Tuning a helical minibinder against a Mop domain-containing protein

This site asks a binder to handle greasy and charged chemistry side by side. On a Mop domain-containing protein from Zunongwangia, it offers hydrophobic strand residues, flanked by loops that carry glutamates, tyrosines and a serine. Covering such a surface means excluding water from the nonpolar parts without leaving buried polar groups short of partners. Every structure here is computed, and every effect on binding is a prediction, not a measurement.

Target sequence: MNNLSGKIKHIKNSEYLSEVSIELENNSIFSVFLVETPQSASYLAPDKKIKLLFKETEVIISKHLMPEISIRNQLKAEIIEIKPGKILSEIVLKSAVGEIKSLLSSALLQQMNFAESQEVLILVKANEIMLSE

Starting binder: GLRVTFTLNFIIPIKDENGEVIGYRPEQRVVIAYSDTDGELTNDEKAKLLAESSEVKSIKEYLKSQGSDEAEAHFRNALLNAVLSAEVEPAQ

A model of the two together, with the target as the first chain:
């Protein structure tokens, strides 16, 4: 489970759904969707410290640093370790806001020619992030 | 009208004698709600049906009483996933 720290910056909500904007330590903005609003949950307020939790299987890696893609949550990172497995392989990345792990197909890893020290972009969909106080 | 089935997949803390969390067990709850609408439901309409459920309110209170930030985080995510995967069928 990946765990990043941030601060709630903005909340855009309907009556029952929210899109929460969270500022990470490097000033990157991640979005998260919730079935809670500032009216229903007191922790949903600007400047509140929050943790972002997301599975290693939900971390997408792109060699293109500025892709035209419908995923807003993007963070530059450097590959520091590649751990091959038979079916699933792990990539460990360093970012300005902490260490991130990604799990991907070992067959795909063979095709993509990732290298240690390579700068990449990690992407996570807003619906795959859990907020923790 | 429509019959909407929500499936909530979350975790419950397991505590020792001193009230300290020593693990988690998976929990699944099915919530059924009804809408007077005969067409399609938006995600906002599904979220309303789920958020207003007495079962959801009861589970939130229970998990808050357990003092586990991780269990509460999983439940927040379970609510979103239940809305996005809701099964909608004609009510009889």
């Amino acid at each position: 489970m990946n765990n990043l720290s941030g601060k709630i910056k903005h909340i855009k909500n309907s009556e029952y759904l929210s899109e929460v904007s969270i500022e990470l330590e490097n000033n990157s903005i991640f979005s998260v969707f919730l079935v809670e609003t500032p009216q229903s949950a007191s922790y949903l307020a600007p400047d509140k410290k929050i943790k972002l939790l997301f599975k290693e299987t939900e971390v997408i890696i792109s060699k293109h640093l500025m892709p035209e893609i419908s995923i807003r949550n993007q963070l530059k990172a450097e590959i520091i370790e590649i751990k091959p497995g038979k079916i699933l392989s792990e990539i460990v990345l360093k970012s300005a806001v902490g260490e991130i792990k990604s799990l991907l197909s070992s067959a795909l890893l063979q095709q993509m020619n990732f290298a240690e020290s390579q700068e990449v972009l990690i992407l996570v969909k807003a619906n795959e992030i859990m907020l923790s106080e | 009208g429509l019959r909407v089935t929500f499936t909530l997949n979350f975790i419950i803390p397991i505590k020792d004698e001193n009230g300290e969390v020593i693990g988690y067990r998976p929990e699944q709850r099915v919530v059924i709600a009804y809408s007077d609408t005969d067409g399609e439901l938006t995600n906002d309409e599904k979220a309303k049906l789920l958020a207003e459920s007495s079962e959801v309110k009861s589970i939130k209170e229970y998990l808050k009483s357990q003092g586990s930030d991780e269990a509460e985080a999983h439940f927040r995510n379970a609510l979103l996933n239940a809305v996005l995967s809701a099964e909608v069928e004609p009510a009889q």

The 92-residue binder meets the target with three helices. Helix 1 lies along the target's S14, Y16 and L17, helix 2 reaches its E36, and helix 3 crosses its strands around F33, V35 and M130. Each trial makes a mutation in the binder and is compared with the parent, meaning the best design up to that point.

Trial 1 is R76Q, in helix 3, and the modelled interface deteriorates sharply. The arginine forms salt bridges with the target's E36 and E133, lies against and hydrogen bonds to Y43, and donates a hydrogen bond to the backbone of L131. Glutamine, shorter and neutral, only grazes the target's L34 and Y43. It probably lacks both the reach and the charge to tie these groups together.

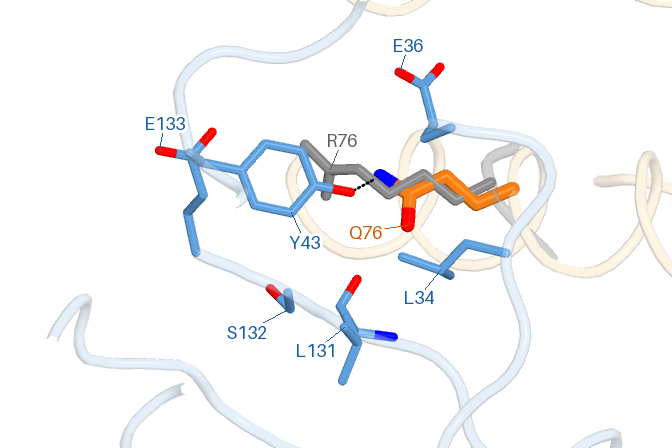
R76Q near the target's E36, Y43, L131 and E133, with the old side chain in gray, the new one in orange and target residues in blue. These views use one predicted model apiece and draw its polar contacts as dashes; the text goes by what most predictions agree on, which may be fewer bonds.

Trial 2, R76D, is expected to be a much weaker binder than the parent. The prediction no longer settles on a reliable placement, so there are no new contacts to read. Aspartate would bring a negative charge toward the target's E36 and E133, but since neutral glutamine also fares badly, losing the arginine's interactions may be explanation enough.

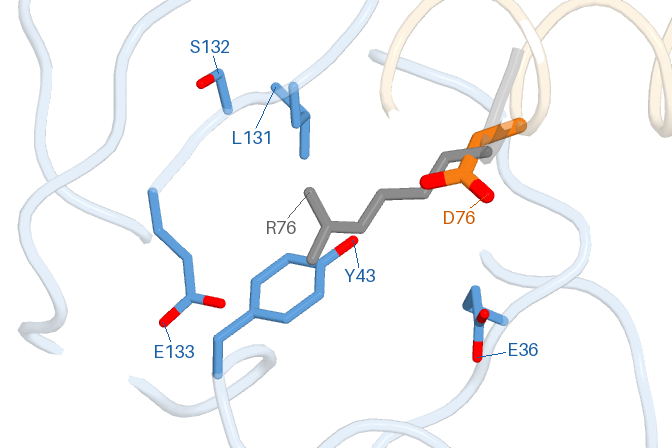
R76D with the target's E36, Y43, L131 and E133.

Trial 3 makes D69Y in helix 3 and comes out level in the prediction. The aspartate only brushes the target's S132 and E133. Tyrosine rests against E133, and the binder's R76 gains some packing with the target's E36. The extra contact seems too peripheral to matter, and the starting design remains the parent.

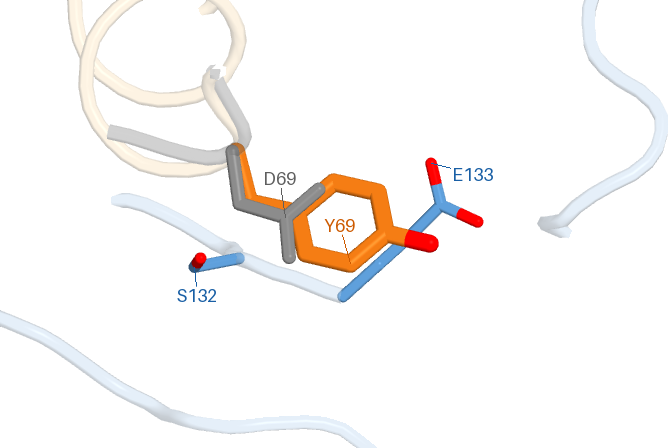
D69Y beside the target's S132 and E133.

In trial 4, L80I, also in helix 3, the modelled interface improves. Leucine contacts the target's F33, V35 and N127, while isoleucine covers F33, L34 and V35. Further along the binder, N81 now hydrogen bonds to both the side chain and backbone of the target's N127, and L84 settles against that same residue. Moving the side chain's branch closer to the backbone plausibly suits the strand better and lets the neighboring residues engage. L80I is carried forward.

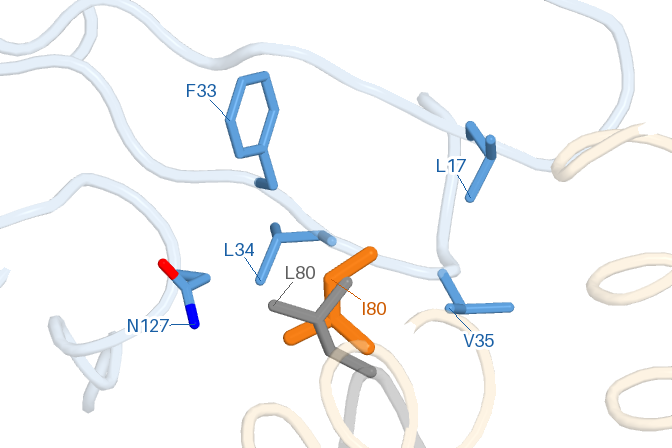
L80I among the target's F33, L34, V35 and N127.

Trial 5 changes the adjacent residue, L79W, and underperforms in silico. Tryptophan touches the target's V35, just as leucine does. The binder's A47 also reaches V35, but its I80 loses the target's L34 and its E52 no longer lies against Y16. The large ring may be shifting the fit without finding a new partner of its own.

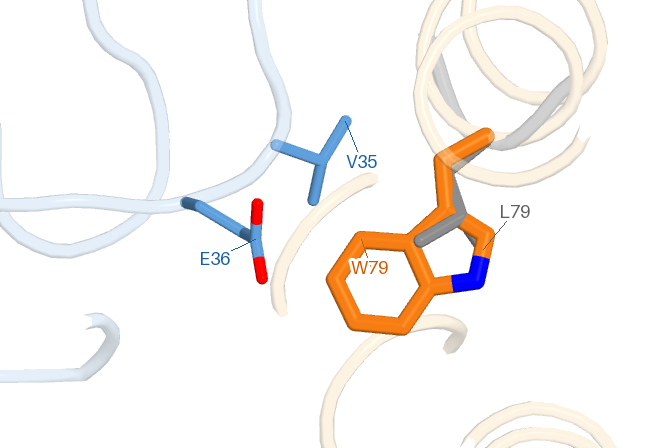
L79W next to the target's V35 and E36.

With K60L in helix 2, trial 6 is predicted to destabilize the complex. The lysine's salt bridge to the target's E36 disappears, and leucine makes no consistent contact in its place. The binder's R76 also loses its hydrogen bond to the target's L131 backbone, and E52 its packing with Y16. A nonpolar side chain has no charge to offer the glutamate, which likely loosens this region.

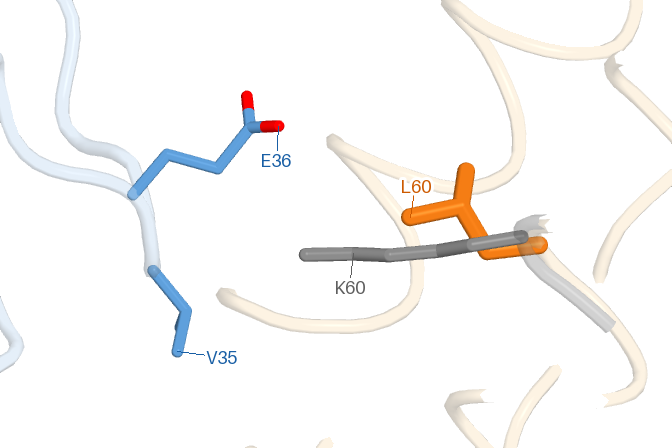
K60L near the target's V35 and E36.

Trial 7, E70A in helix 3, leaves the modelled interface about as good as before. The glutamate only skims the target's S132, and alanine has no lasting contact at all. Removing an acid this far out appears to make little difference, and the parent stays.

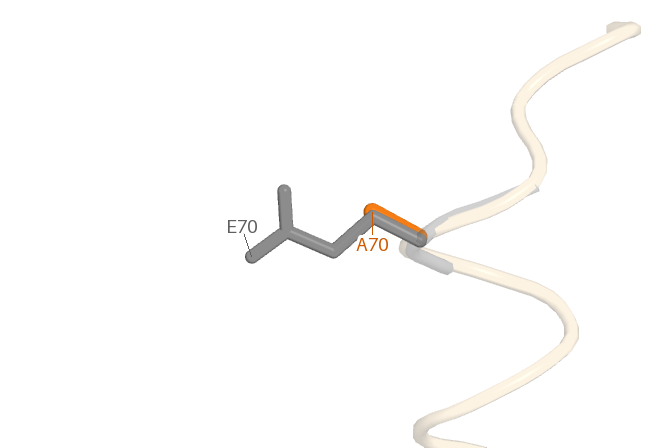
E70A, with no target residue close enough to be drawn.

Trial 8 is A51I, in helix 1, and it ties with the parent in silico. Both side chains sit against the target's Y16. With isoleucine, the binder's D44 gains a hydrogen bond to the Y16 backbone, while its E52 loses packing with that tyrosine. There is evidently room for a larger group, but the changes may cancel, and the mutation is not kept.

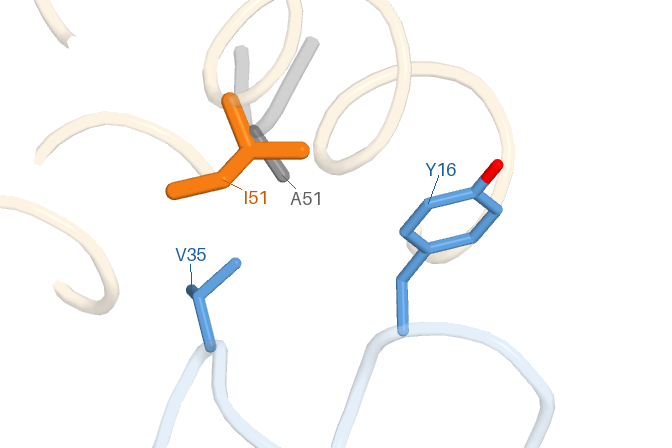
A51I with the target's Y16 and V35.

D69S, in trial 9, brings no real change in predicted binding and is also left out. Serine makes the same glancing contact with the target's S132 and E133 as aspartate. Together with the tyrosine result, this suggests that neither size nor negative charge counts for much here.

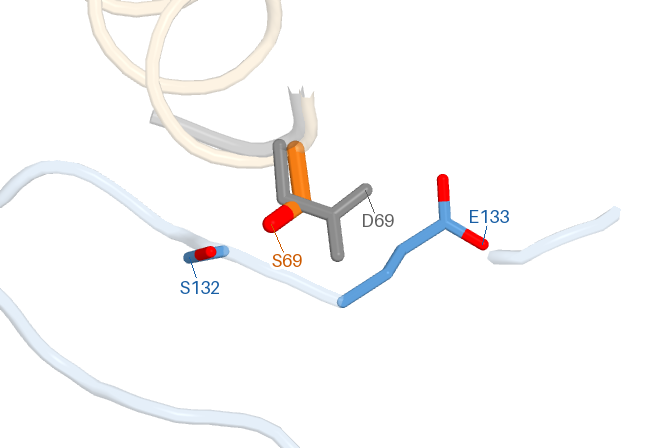
D69S alongside the target's S132 and E133.

Trial 10 introduces A73R in helix 3 and comes out far behind in the prediction. The alanine's methyl group sits against the target's S132, whereas the arginine variant has no dependable docked arrangement. A positive charge might look attractive with the target's E133 nearby, but the likely problem is space, since a helix lying close to a strand leaves little room for a long side chain.

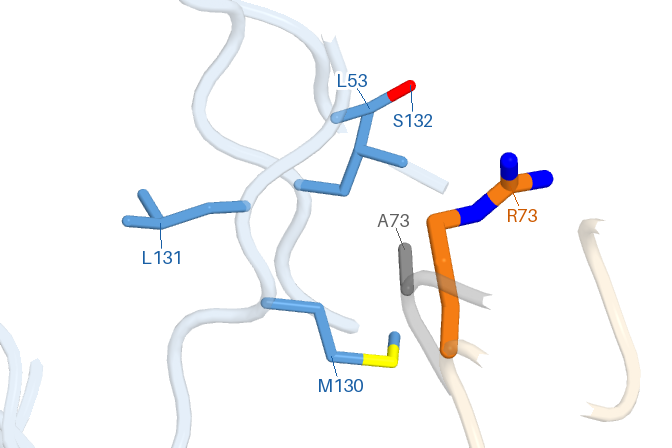
A73R by the target's L53, M130, L131 and S132.

Trial 11, D44N in helix 1, is expected to be a stronger binder. Aspartate hydrogen bonds to the target's S14. Asparagine keeps that bond, adds one to the backbone of Y16 and nestles against that tyrosine, while the binder's A47 gains contact with the target's V35. The amide is nearly the same size as the carboxylate, but it can donate hydrogen bonds and is easier to take out of water, which may let it sit closer to a loop that carries the acidic E15. The parent becomes D44N/L80I.

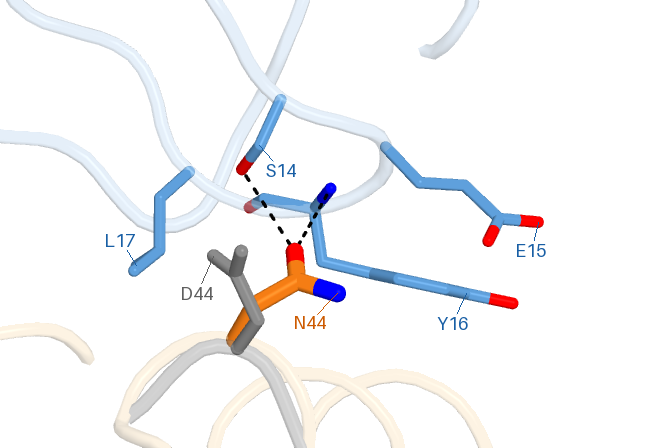
D44N at the target's S14, E15, Y16 and L17.

For trial 12 the mutation is A73K, and it underperforms badly in silico. As with arginine, the alanine's snug contact with the target's S132 gives way to a complex that cannot be placed with any certainty. Crowding would explain both results, although both replacements are also positive, so size and charge are not separated.

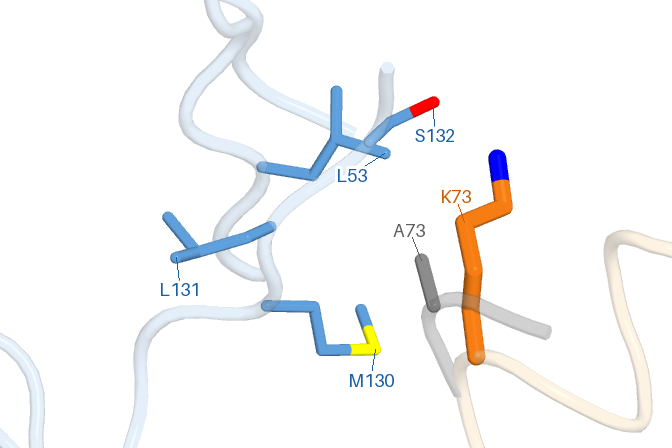
A73K by the target's L53, M130, L131 and S132.

In trial 13, E52Y in helix 1 comes out behind in the prediction. Tyrosine, like glutamate, both hydrogen bonds to the target's Y16 and lies against it. The differences are elsewhere on the helix: the binder's A47 gains the target's Y16 but loses V35, and N44 loses its packing with Y16. The added ring may disturb how the helix sits along the loop.

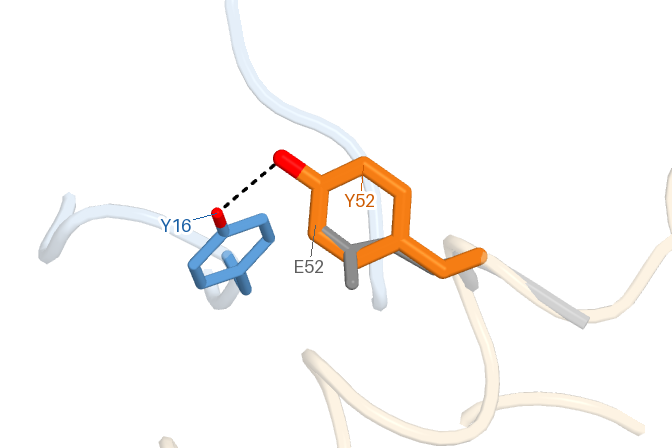
E52Y beside the target's Y16.

Trial 14 is A47M, again in helix 1, and is predicted to destabilize the complex severely. Alanine tucks against the target's L17 and V35, and with methionine no trustworthy binding mode emerges. Hydrophobic neighbors do not guarantee room for a larger hydrophobic residue. The methyl group probably fills the available space already.

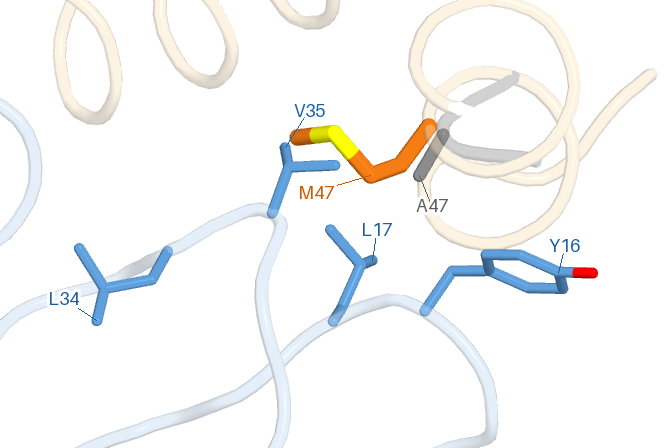
The A47M variant laid onto the parent's pose, with the target's Y16, L17, L34 and V35.

With K60F in trial 15, the modelled interface deteriorates. Phenylalanine does reach the target's E36, but offers only packing in place of the salt bridge. The binder's R76 gains packing with E36 while losing its bond to the L131 backbone, and its E72 comes close to the target's like-charged E133. Leucine and phenylalanine both give up the salt bridge and that backbone bond, which points to the lysine's charge as the useful feature.

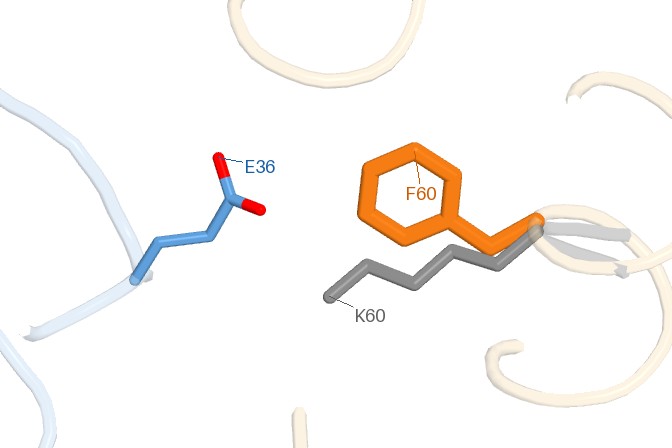
K60F next to the target's E36.

Trial 16, N44Y, is expected to be a weaker binder. Tyrosine leans on the target's S14 and L17, giving up the asparagine's hydrogen bonds to S14 and the Y16 backbone, along with its Y16 packing. The binder's A47 picks up contact with Y16, and its E72 approaches the target's E133. A ring apparently cannot replace a compact amide fitted to the loop's polar groups.

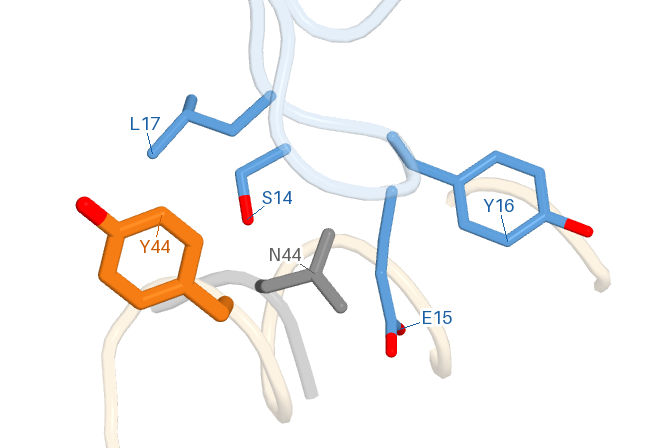
N44Y at the target's S14, E15, Y16 and L17.

N44F, in trial 17, falls far behind the parent in the prediction. Phenylalanine likewise trades the amide's interactions for nonpolar contact with the target's S14 and L17. In addition, the binder's A47 loses the target's V35 and its I80 loses L34. That disruption of the hydrophobic patch may be why the predicted cost exceeds tyrosine's.

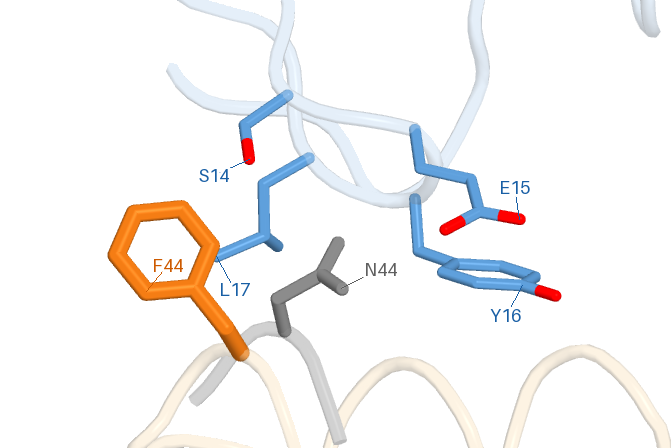
N44F against the target's loop from S14 to L17.

Trial 18 makes H74L in helix 3 and underperforms in silico. Histidine and leucine both rest on the target's M130, and no other contact changes. Leucine might seem a natural partner for methionine, and the contacts do not explain the result.

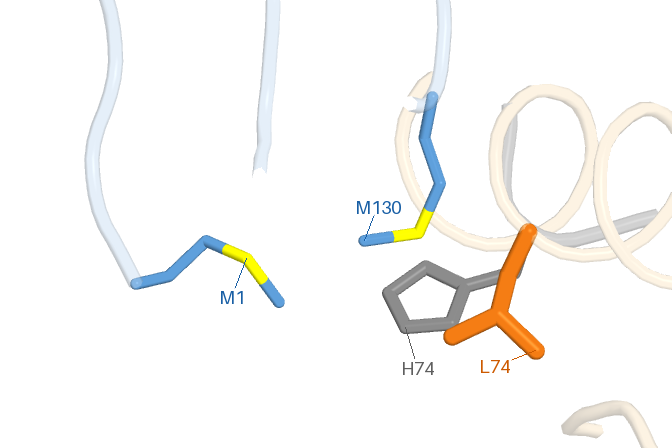
H74L near the target's M1 and M130.

The best design overall is D44N/L80I, which is expected to be a much stronger binder than the start and has a confidently modelled interface. Both mutations leave side chain size almost unchanged.

Final binder: GLRVTFTLNFIIPIKDENGEVIGYRPEQRVVIAYSDTDGELTNNEKAKLLAESSEVKSIKEYLKSQGSDEAEAHFRNALINAVLSAEVEPAQ

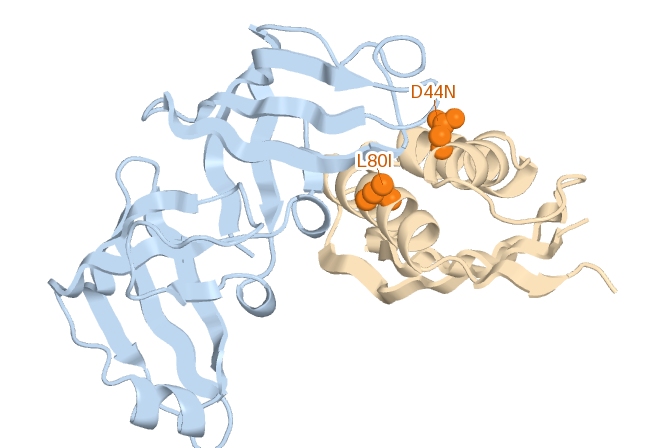
The whole final complex, with the target in pale blue, the binder in pale orange and the side chains that differ from the start as orange spheres.

For this target, the predictions favor positive charge at the acidic part of the site. The binder's R76 matters most there, linking the target's E36, E133, Y43 and L131 backbone, with K60 as a further partner for E36. On the hydrophobic strand, they favor isoleucine at binder position 80 over the target's F33, L34 and V35, with leucine at 79, while N77, N81 and L84 engage the target's N127. At the target's loop from S14 to L17, they favor a small neutral amide at binder position 44, with K48, A51 and E52 gathered around Y16.

They also favor keeping alanine at binder positions 47 and 73, where the fit looks tight, and histidine at 74. The changes to avoid are long side chains at 47 or 73, aromatic rings at 44, 52 or 79, and loss of the positive charge at 60 or 76. Positions 51, 69 and 70 tolerate the substitutions tried but show no predicted gain from them.